Biochemist: Which surface of the target does the binder cover? The target is an IrrE N-terminal-like domain-containing protein from Carnobacteriaceae, possibly just one domain of it, and the binder is a 77-residue minibinder.

Target: MVTNNNVKNNVIPFLIAKEKGIEVLYVSFGKTPLGETVYFKDETLILLNDSLANKNKRYFVMAHELYHALEHLEMSAYYTNQRHGKGKYEREANLFAGHLMIKLYQDVFGFLPESVQVLKDSYGVPIDLKDDLISSTRRVNKQ

Starting binder: MARYAKFNMSGRVTVRFRGKTWRLKIVAFEFKGGWLAHVHYRSDEDPEFDAAAVDVENPEEKTMEEVAREILEAILQ

A model of the two together, with the target as the first chain:
């Protein structure tokens, strides 16, 4: 359990998905992928590799897929702007997930994380996002 | 929070279908009283995989090749 009962549902990606009616399932993918957002009829699903169960990394992966699911729900209202270029949205998904994990960390602990490494240890944020997220950590805020 | 899906089939398969060689990665699981297959697929003429989700009938009674052909039939109509 997080030690702070004030953790908001809007920063926990699994609870955001529940609130939005997005079903989340662990499936046997093998080694890859770690996660996938799936559109089926009028349903939006997030599939997580079952290797992630009980691992801190499930939070970053879930947050990443949540970005895709939320973007799809917005775009499906228009039917016209479905993007195939996954690389364009993968950077946005990583940034969304990284910032959401910072908010989650802050809600749990009451202060900003010291570094991106702390986010990697807590929630599985990839270290290669360091340059993108460093301005939102305590290390930069003291400069 | 998240729950486990039931799986009968997960794997990769290559099949001939409508004059092309297709590569598929299939995950089939129970969903809302039926079977949903999530698939990444490409033909030998296309350098990139596409993704789709389709209903599959009784995948536990079929080979991976049979499921793959059923999936391609549904996708390519």
């Amino acid at each position: 359990m997080v030690t702070n009962n004030n953790v908001k549902n809007n920063v926990i990606p699994f609870l955001i998905a529940k609130e939005k009616g997005i079903e989340v399932l662990y499936v046997s993918f093998g080694k890859t992928p770690l996660g996938e957002t799936v559109y089926f009829k009028d349903e939006t699903l997030i599939l997580l590799n079952d290797s992630l169960a009980n691992k801190n990394k499930r939070y970053f992966v879930m947050a990443h897929e949540l970005y895709h699911a939320l973007e799809h729900l917005e775009m499906s209202a228009y039917y016209t702007n479905q993007r195939h270029g996954k690389g364009k949205y993968e950077r946005e998904a990583n940034l969304f997930a990284g910032h959401l994990m910072i908010k989650l960390y802050q809600d749990v602990f009451g202060f900003l994380p010291e570094s991106v490494q702390v986010l990697k240890d807590s929630y599985g944020v990839p270290i290669d996002l360091k340059d993108d997220l460093i301005s939102s950590t305590r290390r930069v805020n003291k400069q | 929070m998240a729950r486990y899906a039931k799986f009968n089939m997960s794997g990769r398969v290559t099949v001939r279908f409508r004059g092309k060689t297709w590569r598929l990665k299939i995950v089939a699981f129970e969903f809302k009283g039926g079977w949903l297959a999530h698939v990444h697929y490409r033909s030998d003429e296309d350098p990139e995989f596409d993704a789709a989700a389709v209903d599959v009938e009784n995948p536990e009674e079929k080979t991976m090749e049979e499921v793959a052909r059923e999936i391609l039939e549904a996708i390519l109509q």

Structural biologist: It covers a largely hydrophobic strand surface, including target L25, V27, V38, F40, L45 and L47, bordered by the acidic E23, E36 and E43. The binder lays its own strands across this patch, while its N-terminal loop makes backbone hydrogen bonds with target Y26. All structures here, and all judgments of stronger, weaker or unchanged binding, are computed rather than measured.

Biochemist: Each variant is compared with the incumbent, the best design so far. If we swap E to F at position 48, does the binder hold on any differently?

Structural biologist: Not really; predicted binding is about the same. Neither side chain makes a lasting contact with the target from this loop position, and the starting design remains the incumbent.

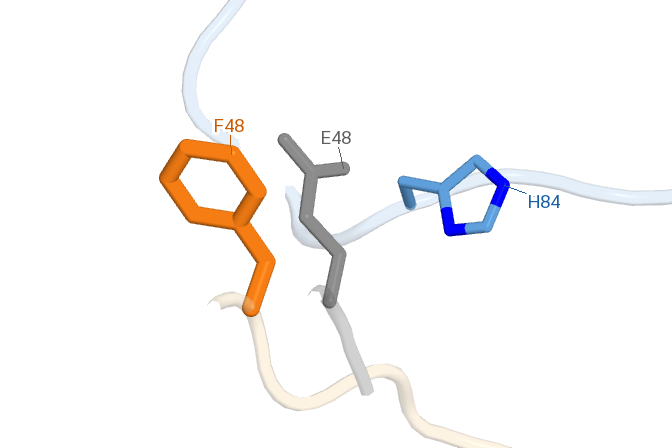
E to F at binder position 48, with the old side chain in gray, the new one in orange and target H84 in blue. Throughout, dashed lines are the polar contacts of just the one model drawn; the text counts only contacts that most of the models share.

Biochemist: Do A to L at position 2 and D to I at position 55 together improve binding, or are they a liability?

Structural biologist: They're a predicted liability. In the N-terminal loop, leucine keeps target Y26 but trades V24 for A53. On the fourth strand, isoleucine still rests against target F40 but cannot make the aspartate's salt bridge to target K41. Either substitution could be responsible, and neither is kept.

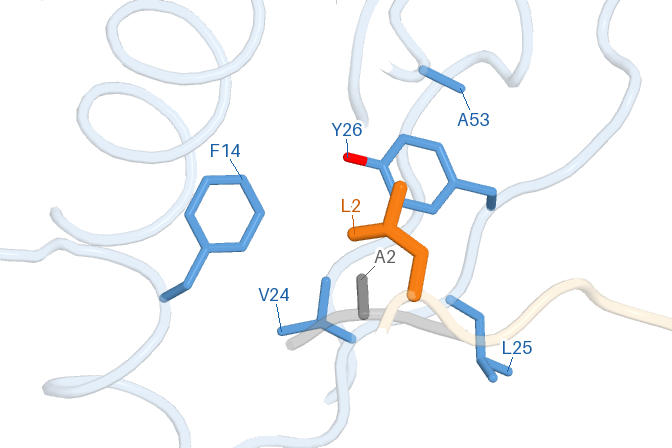
A to L at binder position 2, with target F14, V24, L25, Y26 and A53.

Biochemist: Is H to Y at position 38 an improvement over the incumbent?

Structural biologist: Yes, a large predicted improvement, and it becomes the incumbent. On the third strand, tyrosine keeps the histidine's packing against target E36, V38 and L47 and adds a hydrogen bond to E36, while binder H40 loses its own bond to that glutamate. Tyrosine probably suits this boundary because its ring covers hydrophobic surface while its hydroxyl reaches the carboxylate.

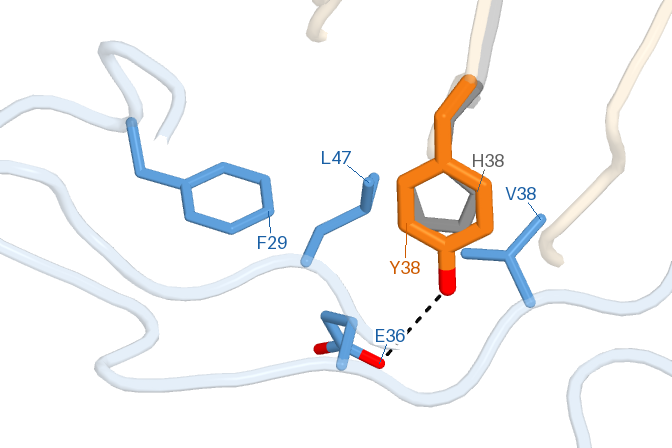
H to Y at binder position 38, with target F29, E36, V38 and L47.

Biochemist: What does Y to F at position 4 do to the interaction?

Structural biologist: It tightens the modelled interaction and is carried forward. Both rings lie against target Y26, D50 and A53 from the N-terminal loop. Elsewhere, binder N8 gains contact with target V27, and binder Y38 with target F29. The hydroxyl may have been costly to shield from water, though the local contacts don't establish that.

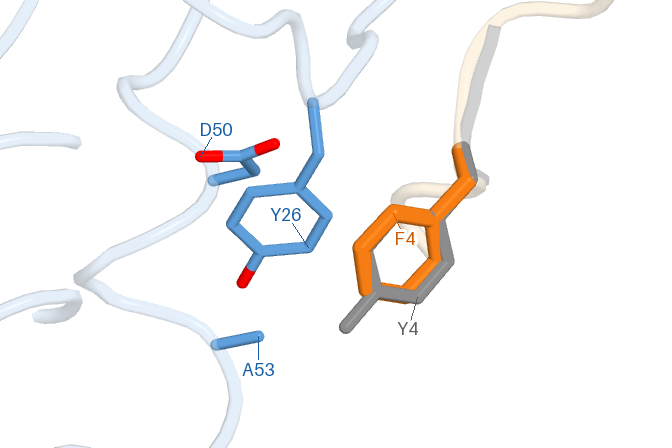
Y to F at binder position 4, with target Y26, D50 and A53.

Biochemist: What's the binding verdict on F to Y at position 31?

Structural biologist: Indifferent: no real change is predicted. This second-strand ring stays against target E43 and L45, exchanges E23 for L25, and gains a hydrogen bond to E43. That bond may only repay the cost of displacing water. The incumbent keeps phenylalanine.

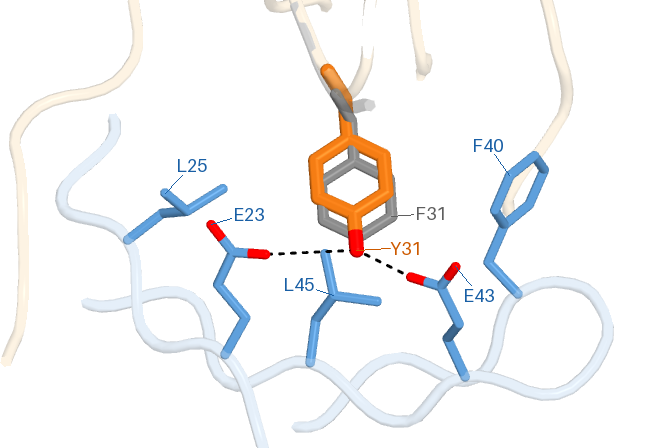
F to Y at binder position 31, with target E23, L25, F40, E43 and L45.

Biochemist: Does A to I at position 51 improve complementarity at the interface?

Structural biologist: No, predicted binding worsens, so the incumbent stands. Alanine on the fourth strand has no persistent target contact, and isoleucine only grazes target E36. Meanwhile binder Y38 loses its hydrogen bond to E36, and binder A53 shifts from target F40 to V38. The extra bulk may disturb its neighbors for little return.

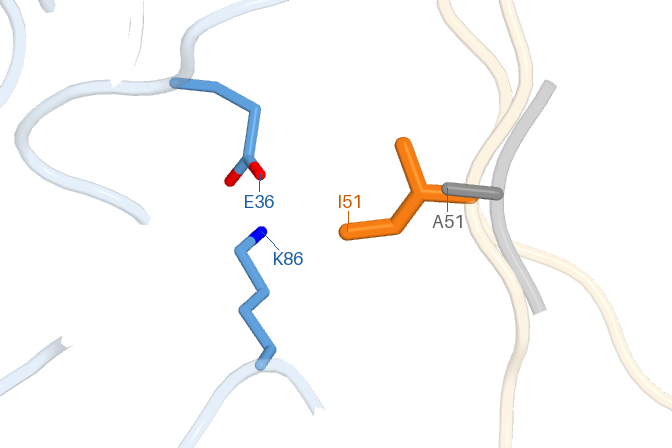
A to I at binder position 51, with target E36 and K86.

Biochemist: If we swap A to I at position 2, does the binder's hold change?

Structural biologist: Yes, it is predicted to hold on far less well. Isoleucine meets target F14, V24 and Y26, just as the incumbent's alanine does, but binder N8 loses contact with target V27 and S28. A larger side chain may displace the loop, which would also fit the earlier variant with leucine here.

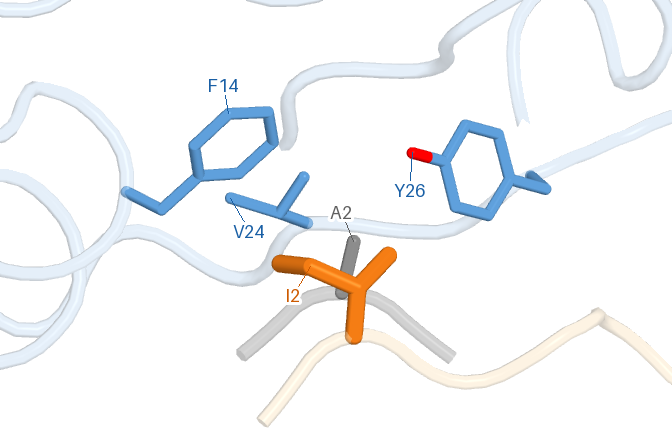
A to I at binder position 2, with target F14, V24 and Y26.

Biochemist: Does F to W at position 29 help binding, or is it a liability?

Structural biologist: It's a serious liability in the predictions. From the second strand, phenylalanine nestles among target L25, V27, L45 and L47. Tryptophan retains only L25 and L47, and binder S10 loses its hydrogen bond to the backbone of target S28. The indole is probably too large to settle into this patch.

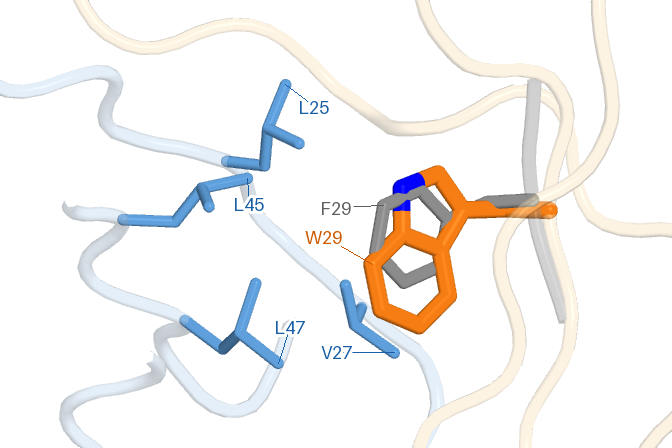
F to W at binder position 29, with target L25, V27, L45 and L47.

Biochemist: Is F to W at position 4 an improvement over the incumbent?

Structural biologist: No, it's a predicted step backward. Tryptophan touches the same target residues, Y26, D50 and A53, so the contacts don't explain the loss. Phenylalanine stays.

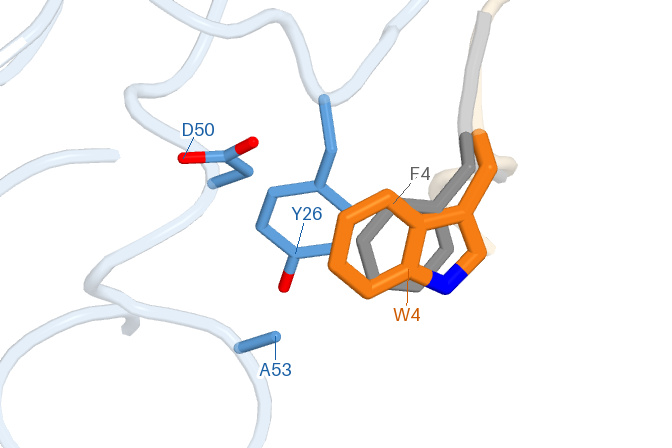
F to W at binder position 4, with target Y26, D50 and A53.

Biochemist: Tell me what H to N at position 40 does to the interaction.

Structural biologist: Nothing notable; the modelled interaction holds. This third-strand histidine now only brushes target E36, and asparagine makes no stable contact. With binder Y38 supplying the hydrogen bond to that glutamate, there seems little left to lose here. The incumbent is unchanged.

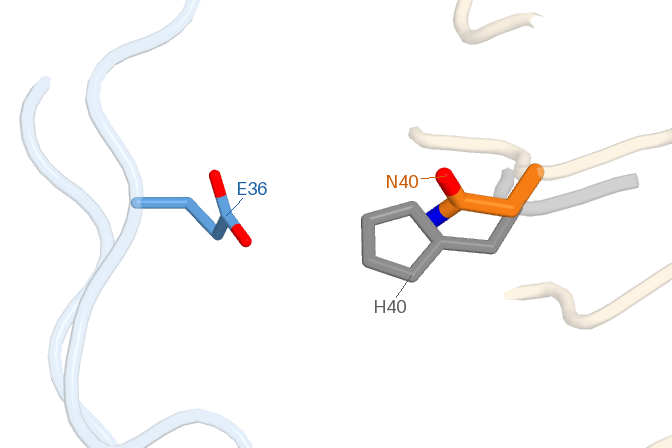
H to N at binder position 40, with target E36.

Biochemist: What's the verdict on V to M at position 27?

Structural biologist: Unfavorable: much weaker predicted binding. The binder's second-strand valine sits against target V27 and F29, whereas methionine meets target S28 and F29. The hydrogen bond from binder S10 to the target backbone disappears, as does the contact of binder F29 with target L45. A compact, branched side chain probably lets the surfaces seat more closely.

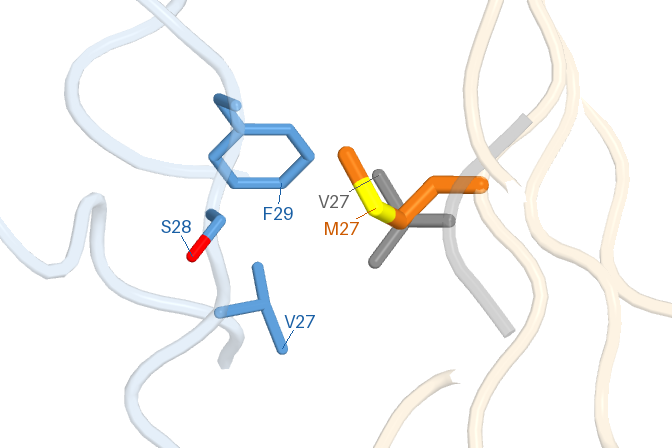
V to M at binder position 27, with target V27, S28 and F29.

Biochemist: Does F to V at position 31 make the interface more complementary?

Structural biologist: No, computed binding worsens sharply. Valine gives up the ring's contacts with target E23, E43 and L45 and touches F40 instead, while binder V27 parts from target V27. Since tyrosine is tolerated here, the position appears to need the reach of an aromatic ring.

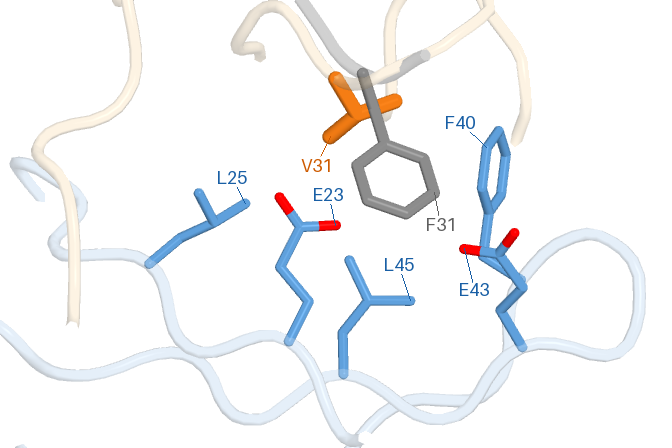
F to V at binder position 31, with target E23, L25, F40, E43 and L45.

Biochemist: With F to I at position 4, does the binder hold onto the target any differently?

Structural biologist: Yes, its predicted hold weakens. Isoleucine keeps target Y26 but no longer reaches target D50 or A53. Hydrophobicity alone seems insufficient, and a flat ring probably spans this site better.

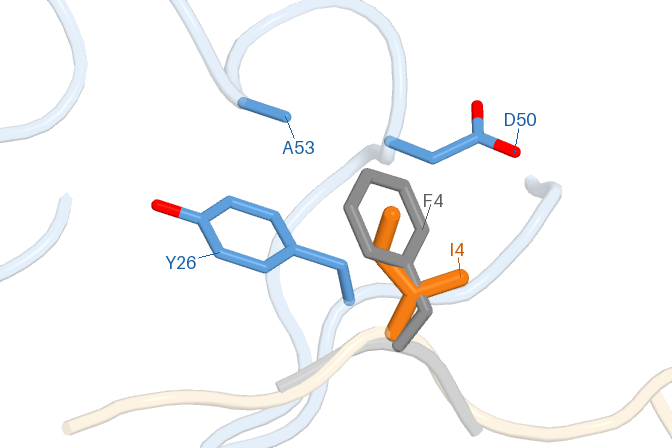
F to I at binder position 4, with target Y26, D50 and A53.

Biochemist: Is V to E at position 54 a help or a liability?

Structural biologist: Neither; it's predicted to be neutral. Both residues merely skim target F40 from the fourth strand, which may be why a charge is tolerated. The incumbent retains valine.

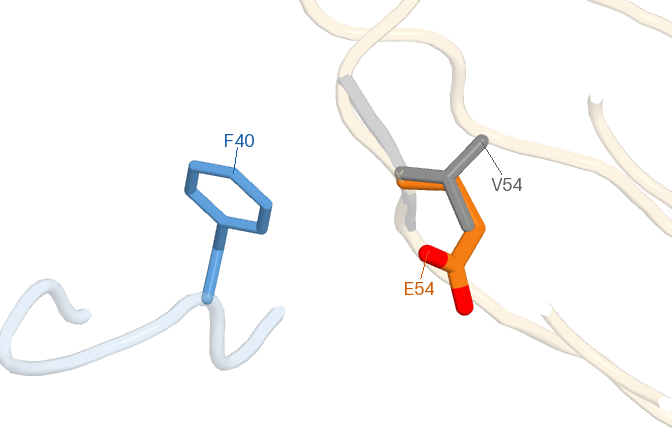
V to E at binder position 54, with target F40.

Biochemist: Does L to R at position 36 improve on the incumbent?

Structural biologist: No, modelled binding takes a step backward. Both side chains lie against target F40 from the third strand, so no lost contact accounts for it. Arginine may be penalized for bringing a charge onto hydrophobic surface without gaining a salt bridge.

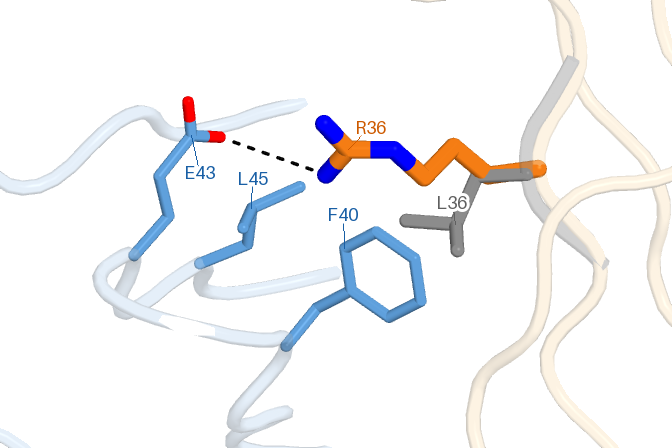
L to R at binder position 36, with target F40, E43 and L45.

Biochemist: What do A to I at position 51 and A to N at position 52 together do to the interaction?

Structural biologist: They tighten the predicted interaction, and both enter the incumbent. Neither fourth-strand alanine has a lasting target contact, but isoleucine now packs against target E36, while asparagine stays uninvolved. Binder F7, L36 and A53 gain contacts with target S28, L45 and V38, respectively, although binder Y38 loses its hydrogen bond to E36. Isoleucine alone is unfavorable, so asparagine may help indirectly by changing how the strand sits. No variant shows what asparagine does by itself.

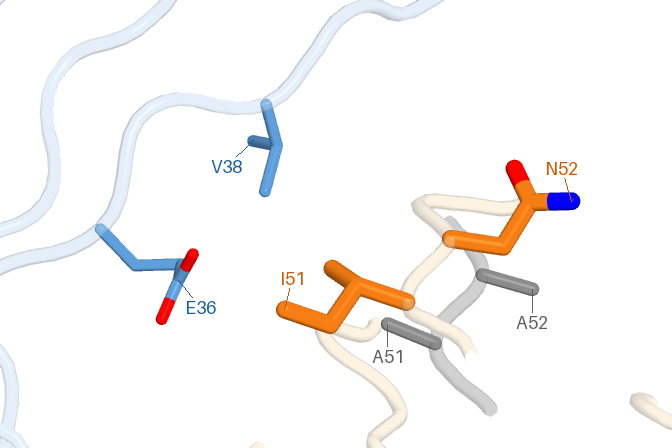
A to I at binder position 51 and A to N at position 52, with target E36 and V38.

Biochemist: What's the binding verdict on F to D at position 4 with V to I at position 54?

Structural biologist: Unfavorable: weaker binding is expected, and neither is kept. Aspartate hardly reaches target Y26 and loses target D50 and A53, while position 54 remains in glancing contact with target F40. Losing the ring is the likelier cause, given the other position 4 variants, but this pair doesn't isolate it.

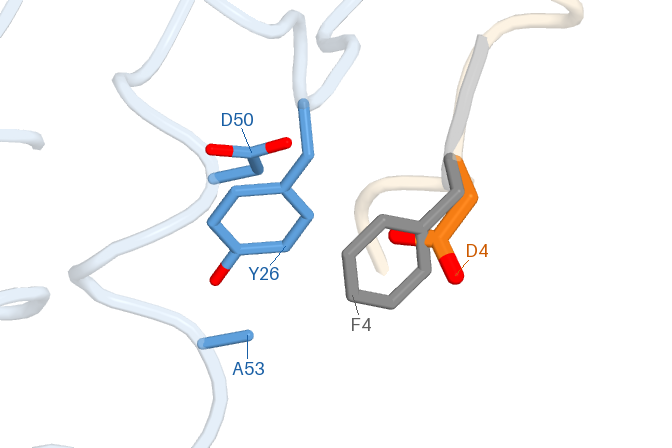
F to D at binder position 4, with target Y26, D50 and A53.

Biochemist: Does D to S at binder position 50 improve complementarity?

Structural biologist: No, predicted binding is essentially unchanged. Neither residue engages the target consistently from this fourth-strand position, and aspartate stays.

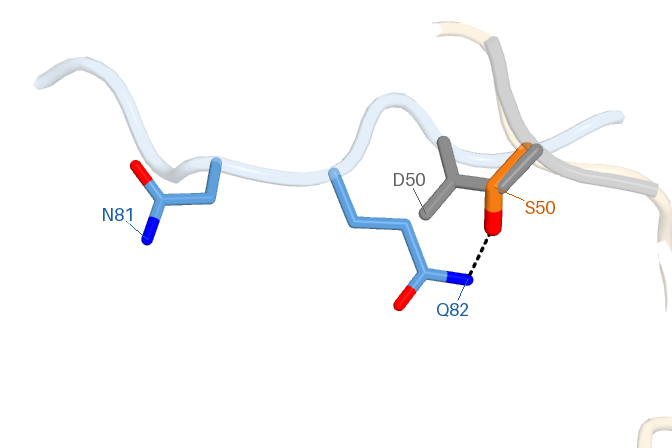
D to S at binder position 50, with target N81 and Q82.

Biochemist: Which design comes out best overall?

Structural biologist: The one combining Y to F at position 4, H to Y at position 38, A to I at position 51 and A to N at position 52. It is predicted to bind far better than the starting design, and its interface is modelled with confidence.

Final binder: MARFAKFNMSGRVTVRFRGKTWRLKIVAFEFKGGWLAYVHYRSDEDPEFDINAVDVENPEEKTMEEVAREILEAILQ

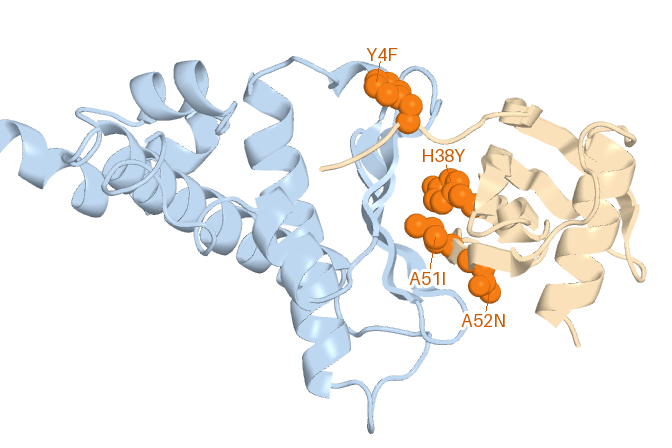
The final complex, with the target in pale blue, the binder in pale orange and side chains that differ from the start as orange spheres.

Biochemist: So what does this target want from a binder?

Structural biologist: The predictions favor closely sized hydrophobic side chains across its strands. On the binder, that means a compact valine at 27 against target V27 and F29, phenylalanine at 29 among target L25, V27, L45 and L47, phenylalanine or tyrosine at 31, and leucine at 36 beside target F40. Tyrosine at 38 suits the place where hydrophobic surface meets target E36, and isoleucine at 51 is favored there when accompanied by asparagine at 52.

In the binder's N-terminal loop, which pairs with the backbone of target Y26, the predictions favor a small alanine at 2 and a plain phenyl ring at 4. They argue against extra bulk at 2, 27 or 29, tryptophan at 4, removing the ring at 4 or 31, and arginine at 36. Binder positions 40, 48, 50 and 54 have little or no contact in the final complex, and the single substitutions tried there leave predicted binding about the same.